# Side-chain changes in a minibinder against M-zodatoxin-Lt8o

The target is M-zodatoxin-Lt8o from *Lachesana tarabaevi*.

Target sequence: GFFGNTWKKIKGKADKIMLKKAVKIMVKKEGISKEEAQAKVDAMSKKQIRLYLLKYYGKKLFKKRPKNCDQ

Starting binder: QSLLKDMPEIVKLILILLIDERKIDYELLREIAKIVKNASPKDRKKLIKALEDAVDINIKNGISKEIAEEQLNIIKEYAKEDN

Backbone model:
Amino acid sequence: GFFGNTWKKIKGKADKIMLKKAVKIMVKKEGISKEEAQAKVDAMSKKQIRLYLLKYYGKKLFKKRPKNCDQ
Amino acid sequence: QSLLKDMPEIVKLILILLIDERKIDYELLREIAKIVKNASPKDRKKLIKALEDAVDINIKNGISKEIAEEQLNIIKEYAKEDN
């Protein structure tokens, strides 16, 4: 379907963005080089990357509490 | 970027991608449910709402309604139980 194909393309772009974010987060949190973080993230499945980010953003949400945006 | 201002929106996008599957992955759903269960009651409510929105979006974009709703039900059941 026409909408299905467009959505699949958007999801593919989102996965690429998440991969880049996972690398950045790993560099920041573990203090390893970008190349080392890239290699580690490249060895992870898509599911593992998504769970990694969910845990990271979940932790940020709990830490910030309800007043993290517009007040 | 506006998506970073709305942290629940980035979580919703992650959930959309996590449950965009043709087959039910029970280990994955268990991991998601652990995150939901370990959240405070108010944050748990927000996560479940985000999961519901993610299911709705996936169905509208051609994912099997049967699979998407079943995944949501499984997560909710795991998140409700303490055992």
């Amino acid at each position: 379907g026409f909408f299905g194909n467009t959505w699949k393309k958007i999801k593919g772009k989102a996965d690429k963005i998440m991969l880049k974010k996972a690398v950045k987060i790993m560099v920041k949190k573990e203090g390893i080089s970008k190349e080392e973080a890239q290699a580690k993230v490249d060895a992870m499945s898509k599911k593992q990357i998504r769970l990694y980010l969910l845990k990271y953003y979940g932790k940020k949400l709990f830490k910030k509490r309800p007043k993290n945006c517009d007040q | 970027q506006s998506l970073l201002k709305d942290m629940p929106e980035i979580v919703k996008l992650i959930l959309i991608l996590l449950i965009d599957e043709r087959k039910i992955d029970y280990e994955l759903l268990r991991e998601i449910a652990k995150i939901v269960k370990n959240a405070s009651p108010k944050d748990r409510k927000k996560l479940i709402k985000a999961l519901e929105d993610a299911v709705d979006i996936n169905i509208k974009n051609g994912i099997s309604k049967e699979i998407a709703e079943e995944q949501l039900n499984i997560i909710k059941e795991y998140a409700k139980e303490d055992n």

All structures and shifts in binding described here are computed predictions, unconfirmed by measurement.

## D25Y

The starting binder is our first reference, the best design so far, on which each mutant is built. Its loop residue D25 forms a salt bridge with target K47.

After D25Y, the binder is predicted to match the reference in affinity, so the change is not kept. The tyrosine finds no lasting partner, and the binder sits differently on the target. The salt bridge appears dispensable here, although the new pose complicates the comparison.

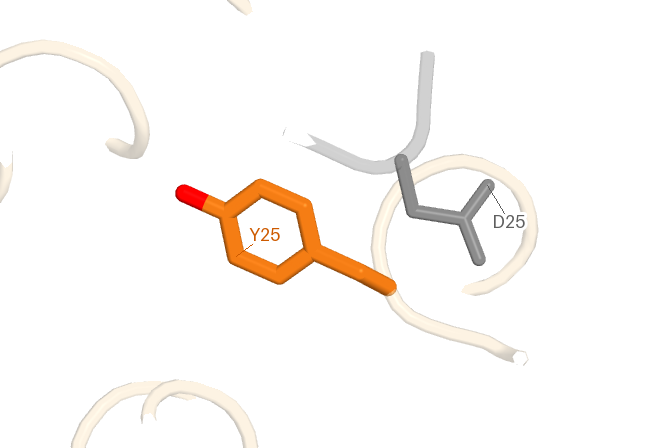
D25Y, with the old binder overlaid on the new pose, the old side chain gray and the new orange; target residues, blue in close-ups, are too distant to appear. These views use one predicted model apiece and draw its polar contacts as dashes; the discussion ignores those that don't recur across predictions.

## E31V

Binder E31, in helix 2, lies against target L51. The E31V mutant's affinity is estimated to be far higher than that of the reference, which it replaces.

The pose shifts, V31 meets target L54, and binder D6 gains a salt bridge to target K21. A nonpolar side chain probably suits this leucine patch better than a carboxylate, which is costly to withdraw from water.

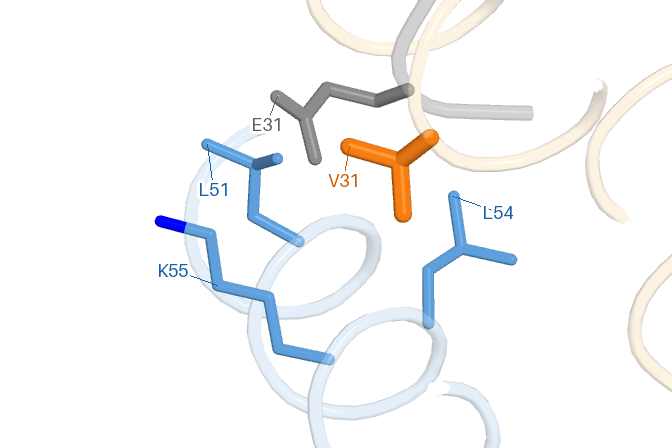
E31V near target L51, L54 and K55, with the old binder overlaid on the new pose.

## P8A+L13N+Y26E

In helix 1, binder L13 touches target A14 and I17. Binder P8, in the same helix, and Y26, in helix 2, have no stable target contacts. If tested, this mutant is expected to come out slightly ahead, and it becomes the reference.

N13 lies against target A14 and M18, while binder A8 and E26 remain off the interface. Removing proline may steady the helix, but no single change can be credited.

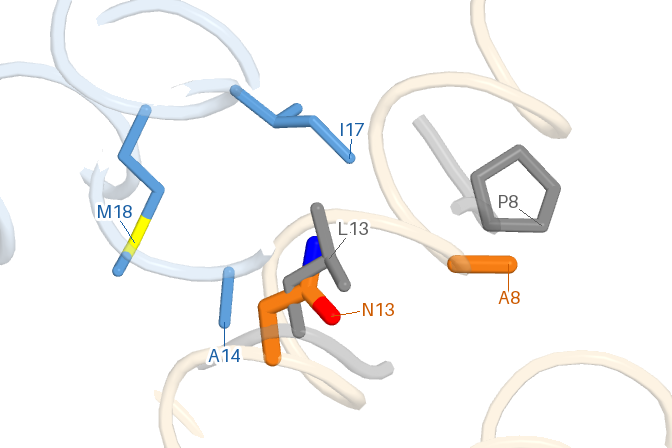
L13N and P8A, with target A14, I17 and M18.

## L17Q+D43F+N58W

Binder L17, in helix 1, rests against target K11, A14 and R50. In helix 3, D43 grazes target L61 and N58 touches target W7. The predicted outcome for binding is a large decline, so the reference stands.

Q17 hydrogen-bonds to target D15 and R50, F43 meets target L61, and W58 meets target W7. New hydrogen bonds may fail to repay the cost of burying a polar group, though either aromatic change could also be responsible.

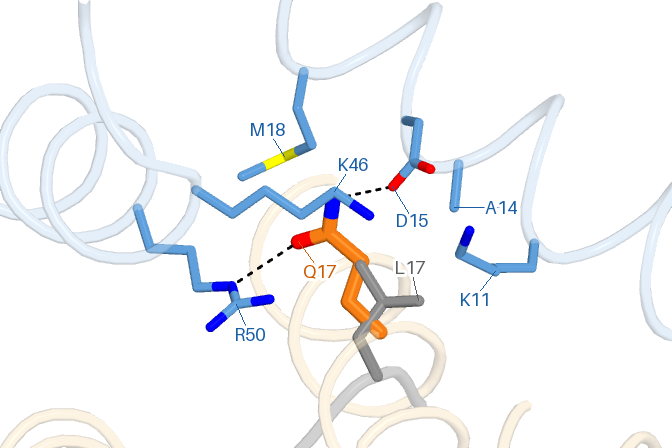
L17Q among target K11, A14, D15, M18, K46 and R50.

## D6E+L17Y+D25W

Binder D6, in helix 1, pairs with target K21 and touches Y57. Binder L17 contacts target K11, A14 and R50, and binder D25 pairs with target K47. After these changes, the binder is predicted to lose much affinity, and none is kept.

E6 adds a hydrogen bond to target Y57, and W25 lies against target K47 and L51 without the salt bridge. Y17 leaves target K11 and A14, touching K47 and R50, which suggests that its ring fits the leucine's site poorly.

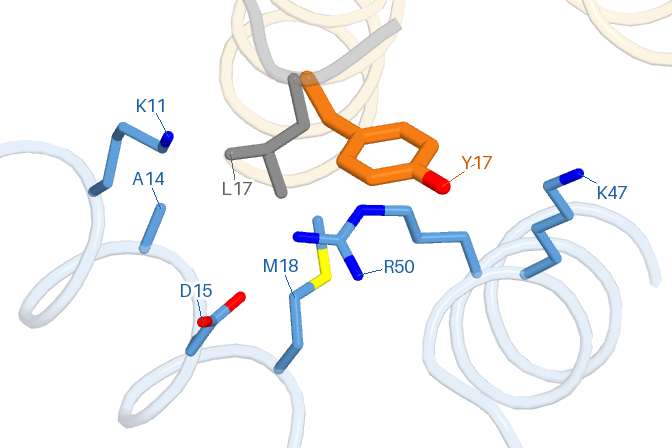
L17Y among target K11, A14, D15, M18, K47 and R50.

## L17K

Here binder L17, the neighbor of target K11, A14 and R50, changes alone. The L17K mutant's affinity is estimated to be lower than the reference's, so leucine stays.

K17 retains target A14 and forms a salt bridge with D15, but loses target K11 and R50. Those positive residues plausibly favor a neutral group against their hydrocarbon stems. A preference for a medium-sized nonpolar side chain would also fit the glutamine and tyrosine mutants.

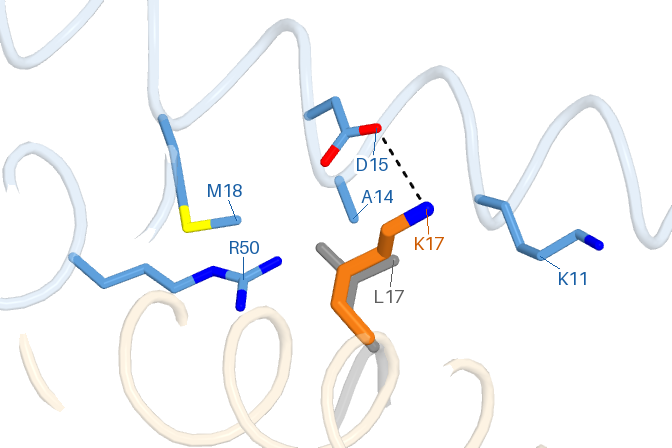
L17K among target K11, A14, D15, M18 and R50.

## M7A+I14V+N38R

In helix 1, binder M7 touches target Y57, and I14 touches target M18, R50 and L54. In helix 2, N38 meets target F62. This mutant is expected to come out level with the reference and is set aside.

A7 still reaches target Y57, while V14 loses target M18. R38 keeps target F62 but brings positive charge near target K64. The smaller side chains seem tolerated, although opposing effects may cancel.

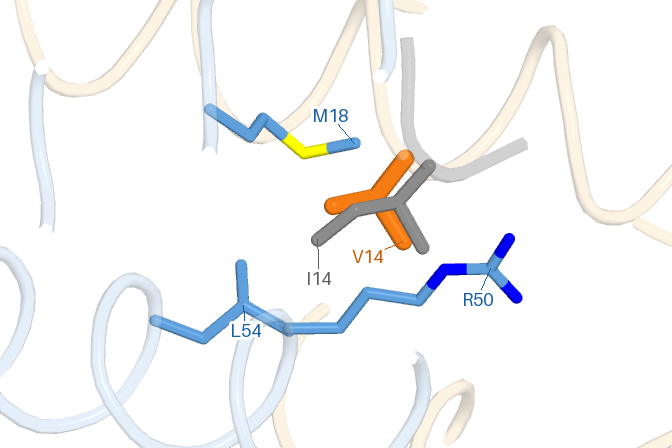
I14V beside target M18, R50 and L54.

## D6E

Binder D6, which pairs with target K21 and touches Y57, is lengthened by one carbon. The computed outcome for binding is essentially no change, and the reference stays.

E6 preserves both contacts and adds a hydrogen bond to target Y57. Either acid seems to serve, so the earlier loss with D6E+L17Y+D25W probably comes from the other changes.

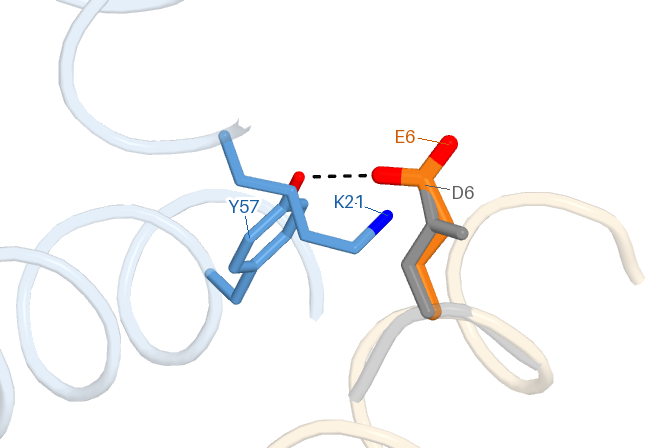
D6E beside target K21 and Y57.

## A8P+N13A+Q71A

Binder N13 touches target A14 and M18, whereas binder A8 and Q71, the latter in helix 4, have no regular partner. After these changes, predicted affinity is on a par with the reference, which is retained.

A13 touches only target A14, and the other two positions stay out of contact. Restoring proline carries no obvious cost in this combination, which weakens the idea that its removal matters.

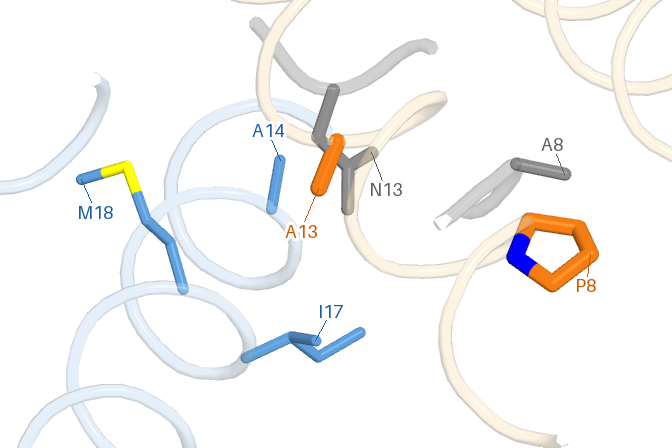
N13A and A8P, with target A14, I17 and M18.

## N13A

Now binder N13, against target A14 and M18, is shortened alone. The mutant's affinity is estimated to be lower than the reference's, so asparagine stays.

A13 again keeps target A14 and loses M18, perhaps being too small to cover this surface. The contacts do not explain why the same change is tolerated alongside A8P+Q71A.

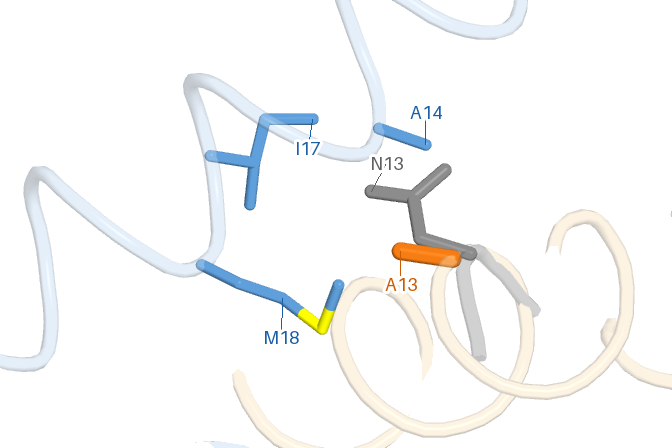
N13A beside target A14, I17 and M18.

## M7A+N58S+I63Q

Binder M7 touches target Y57 and binder N58 touches target W7, while loop residue I63 makes no lasting contact. If tested, this mutant is expected to come out ahead, and all three changes carry forward.

A7 keeps target Y57. S58 only brushes target W7, but binder Q63 now lies against that ring and binder D20 hydrogen-bonds to it. Rearrangement around the tryptophan may account for the gain, though the changes are not separated.

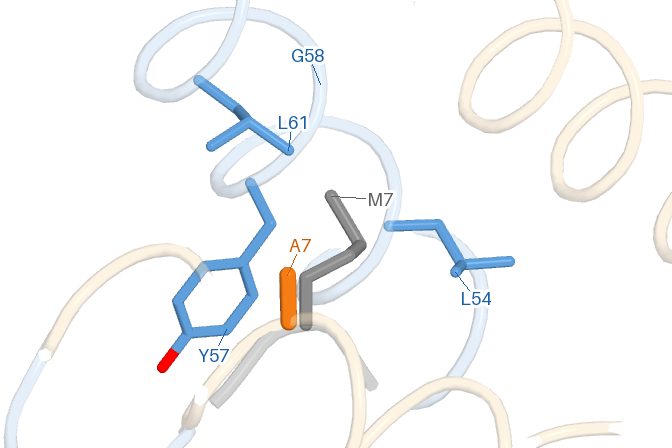
M7A with target L54, Y57, G58 and L61.

## N13L+E27R+N61I

Binder N13 touches target A14, and N61 in helix 3 touches target W7. In helix 2, E27 pairs with target K47 and contacts L51. The predicted outcome for binding is a steep decline, and the mutant is dropped.

L13 reaches target A14 and I17, and I61 stays on target W7. R27 loses the salt bridge and sits near target K55. Repulsion from this positive face is a likely contributor, but the other changes may share the blame.

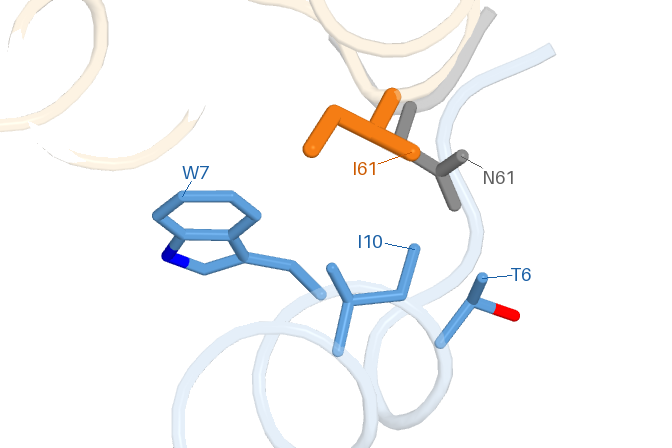
N61I beside target T6, W7 and I10.

## I14V+A39S+K80A

Binder I14 contacts target M18, R50 and L54. Its loop residue A39 grazes target F62, and K80 in helix 4 has no steady partner. After these changes, the binder is predicted to gain slightly in affinity and becomes the reference.

V14 keeps target R50 and L54, S39 brushes target L61, and A80 stays off the interface. Binder D43 gains a salt bridge to target K64, so the small benefit may be indirect.

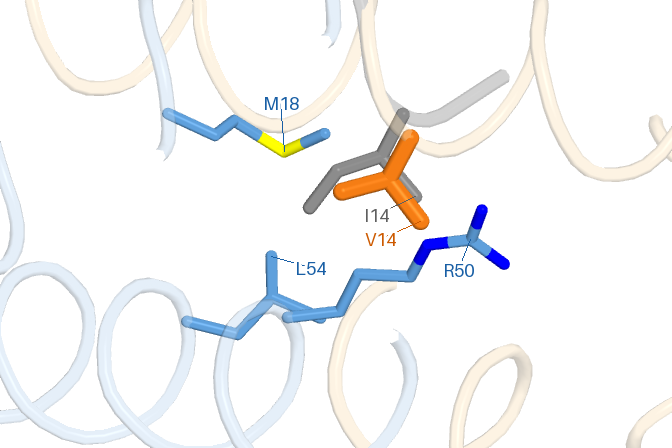
I14V with target M18, R50 and L54.

## A7F+I35M+Q63M

Binder A7 now touches target Y57 and L61, I35 in helix 2 touches target L54 and G58, and Q63 meets target W7. This mutant's affinity is estimated to be lower, leaving the reference in place.

F7 adds target L54, M35 trades that leucine for target F62, and M63 stays on target W7. Binder V14 also loses target L54, and binder D43 loses its salt bridge. The added bulk may disturb the fit around L54.

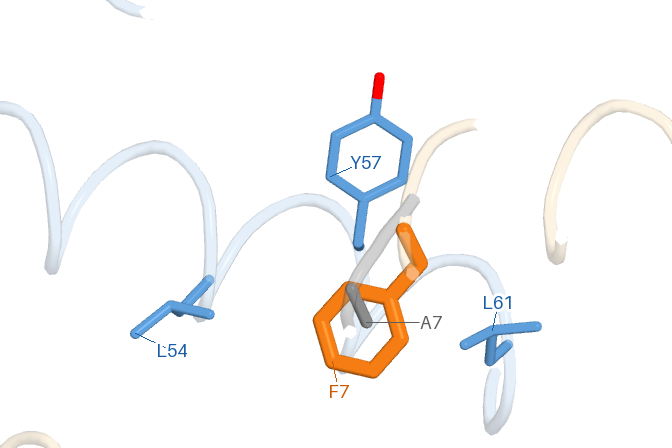
A7F beside target L54, Y57 and L61.

## L4I+K5E+D20G

All three positions lie in binder helix 1. L4 grazes target L61 and K64, K5 has no stable partner, and D20 makes a hydrogen bond to target W7 and a salt bridge to target K11. If tested, the mutant is expected to finish level with the reference, so it is not adopted.

I4 settles against target L61, E5 remains free, and G20 only skims target W7. Either the aspartate's bonds contribute little overall, or the other changes offset their loss.

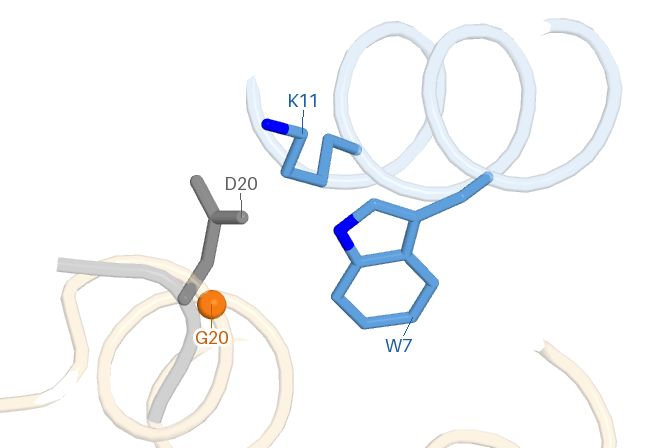
D20G beside target W7 and K11.

## The resulting design

The best design combines E31V, P8A+L13N+Y26E, M7A+N58S+I63Q and I14V+A39S+K80A. It is predicted to bind far better than the starting binder, and its interface is modelled with confidence.

Final binder: QSLLKDAAEIVKNVLILLIDERKIDEELLRVIAKIVKNSSPKDRKKLIKALEDAVDISIKNGQSKEIAEEQLNIIKEYAAEDN

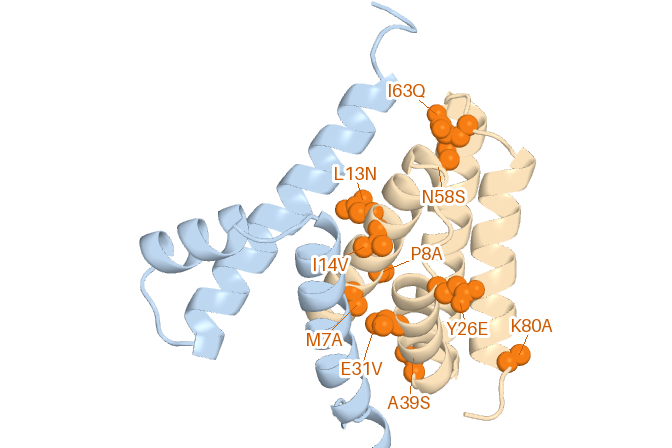
The final complex, with the target pale blue, the binder pale orange and side chains that differ from the start as orange spheres.

## What this target wants from a binder

The predictions favor compact nonpolar side chains on target L54, supplied by binder V14, V31, I32 and I35. Valine at position 31 has the clearest support, with a large predicted gain on its own. They also favor leucine at binder position 17, against target K11, A14, D15 and R50, and asparagine over alanine at position 13, depending on context.

Around this core, binder L3, A7 and I10 cover target Y57, while binder I16 and the polar S58, N61 and Q63 surround target W7. Acids at binder positions 6, 20, 21, 25, 27 and 43 meet the target's lysines and arginine, although not every bridge appears essential.

The predictions argue against lysine at position 17. Less certainly, because these changes come in groups, they disfavor glutamine or tyrosine there, positive charge at 27 and a bulky ring at 7. An extra hydrogen bond or salt bridge does not by itself raise predicted affinity, especially when it displaces good nonpolar packing.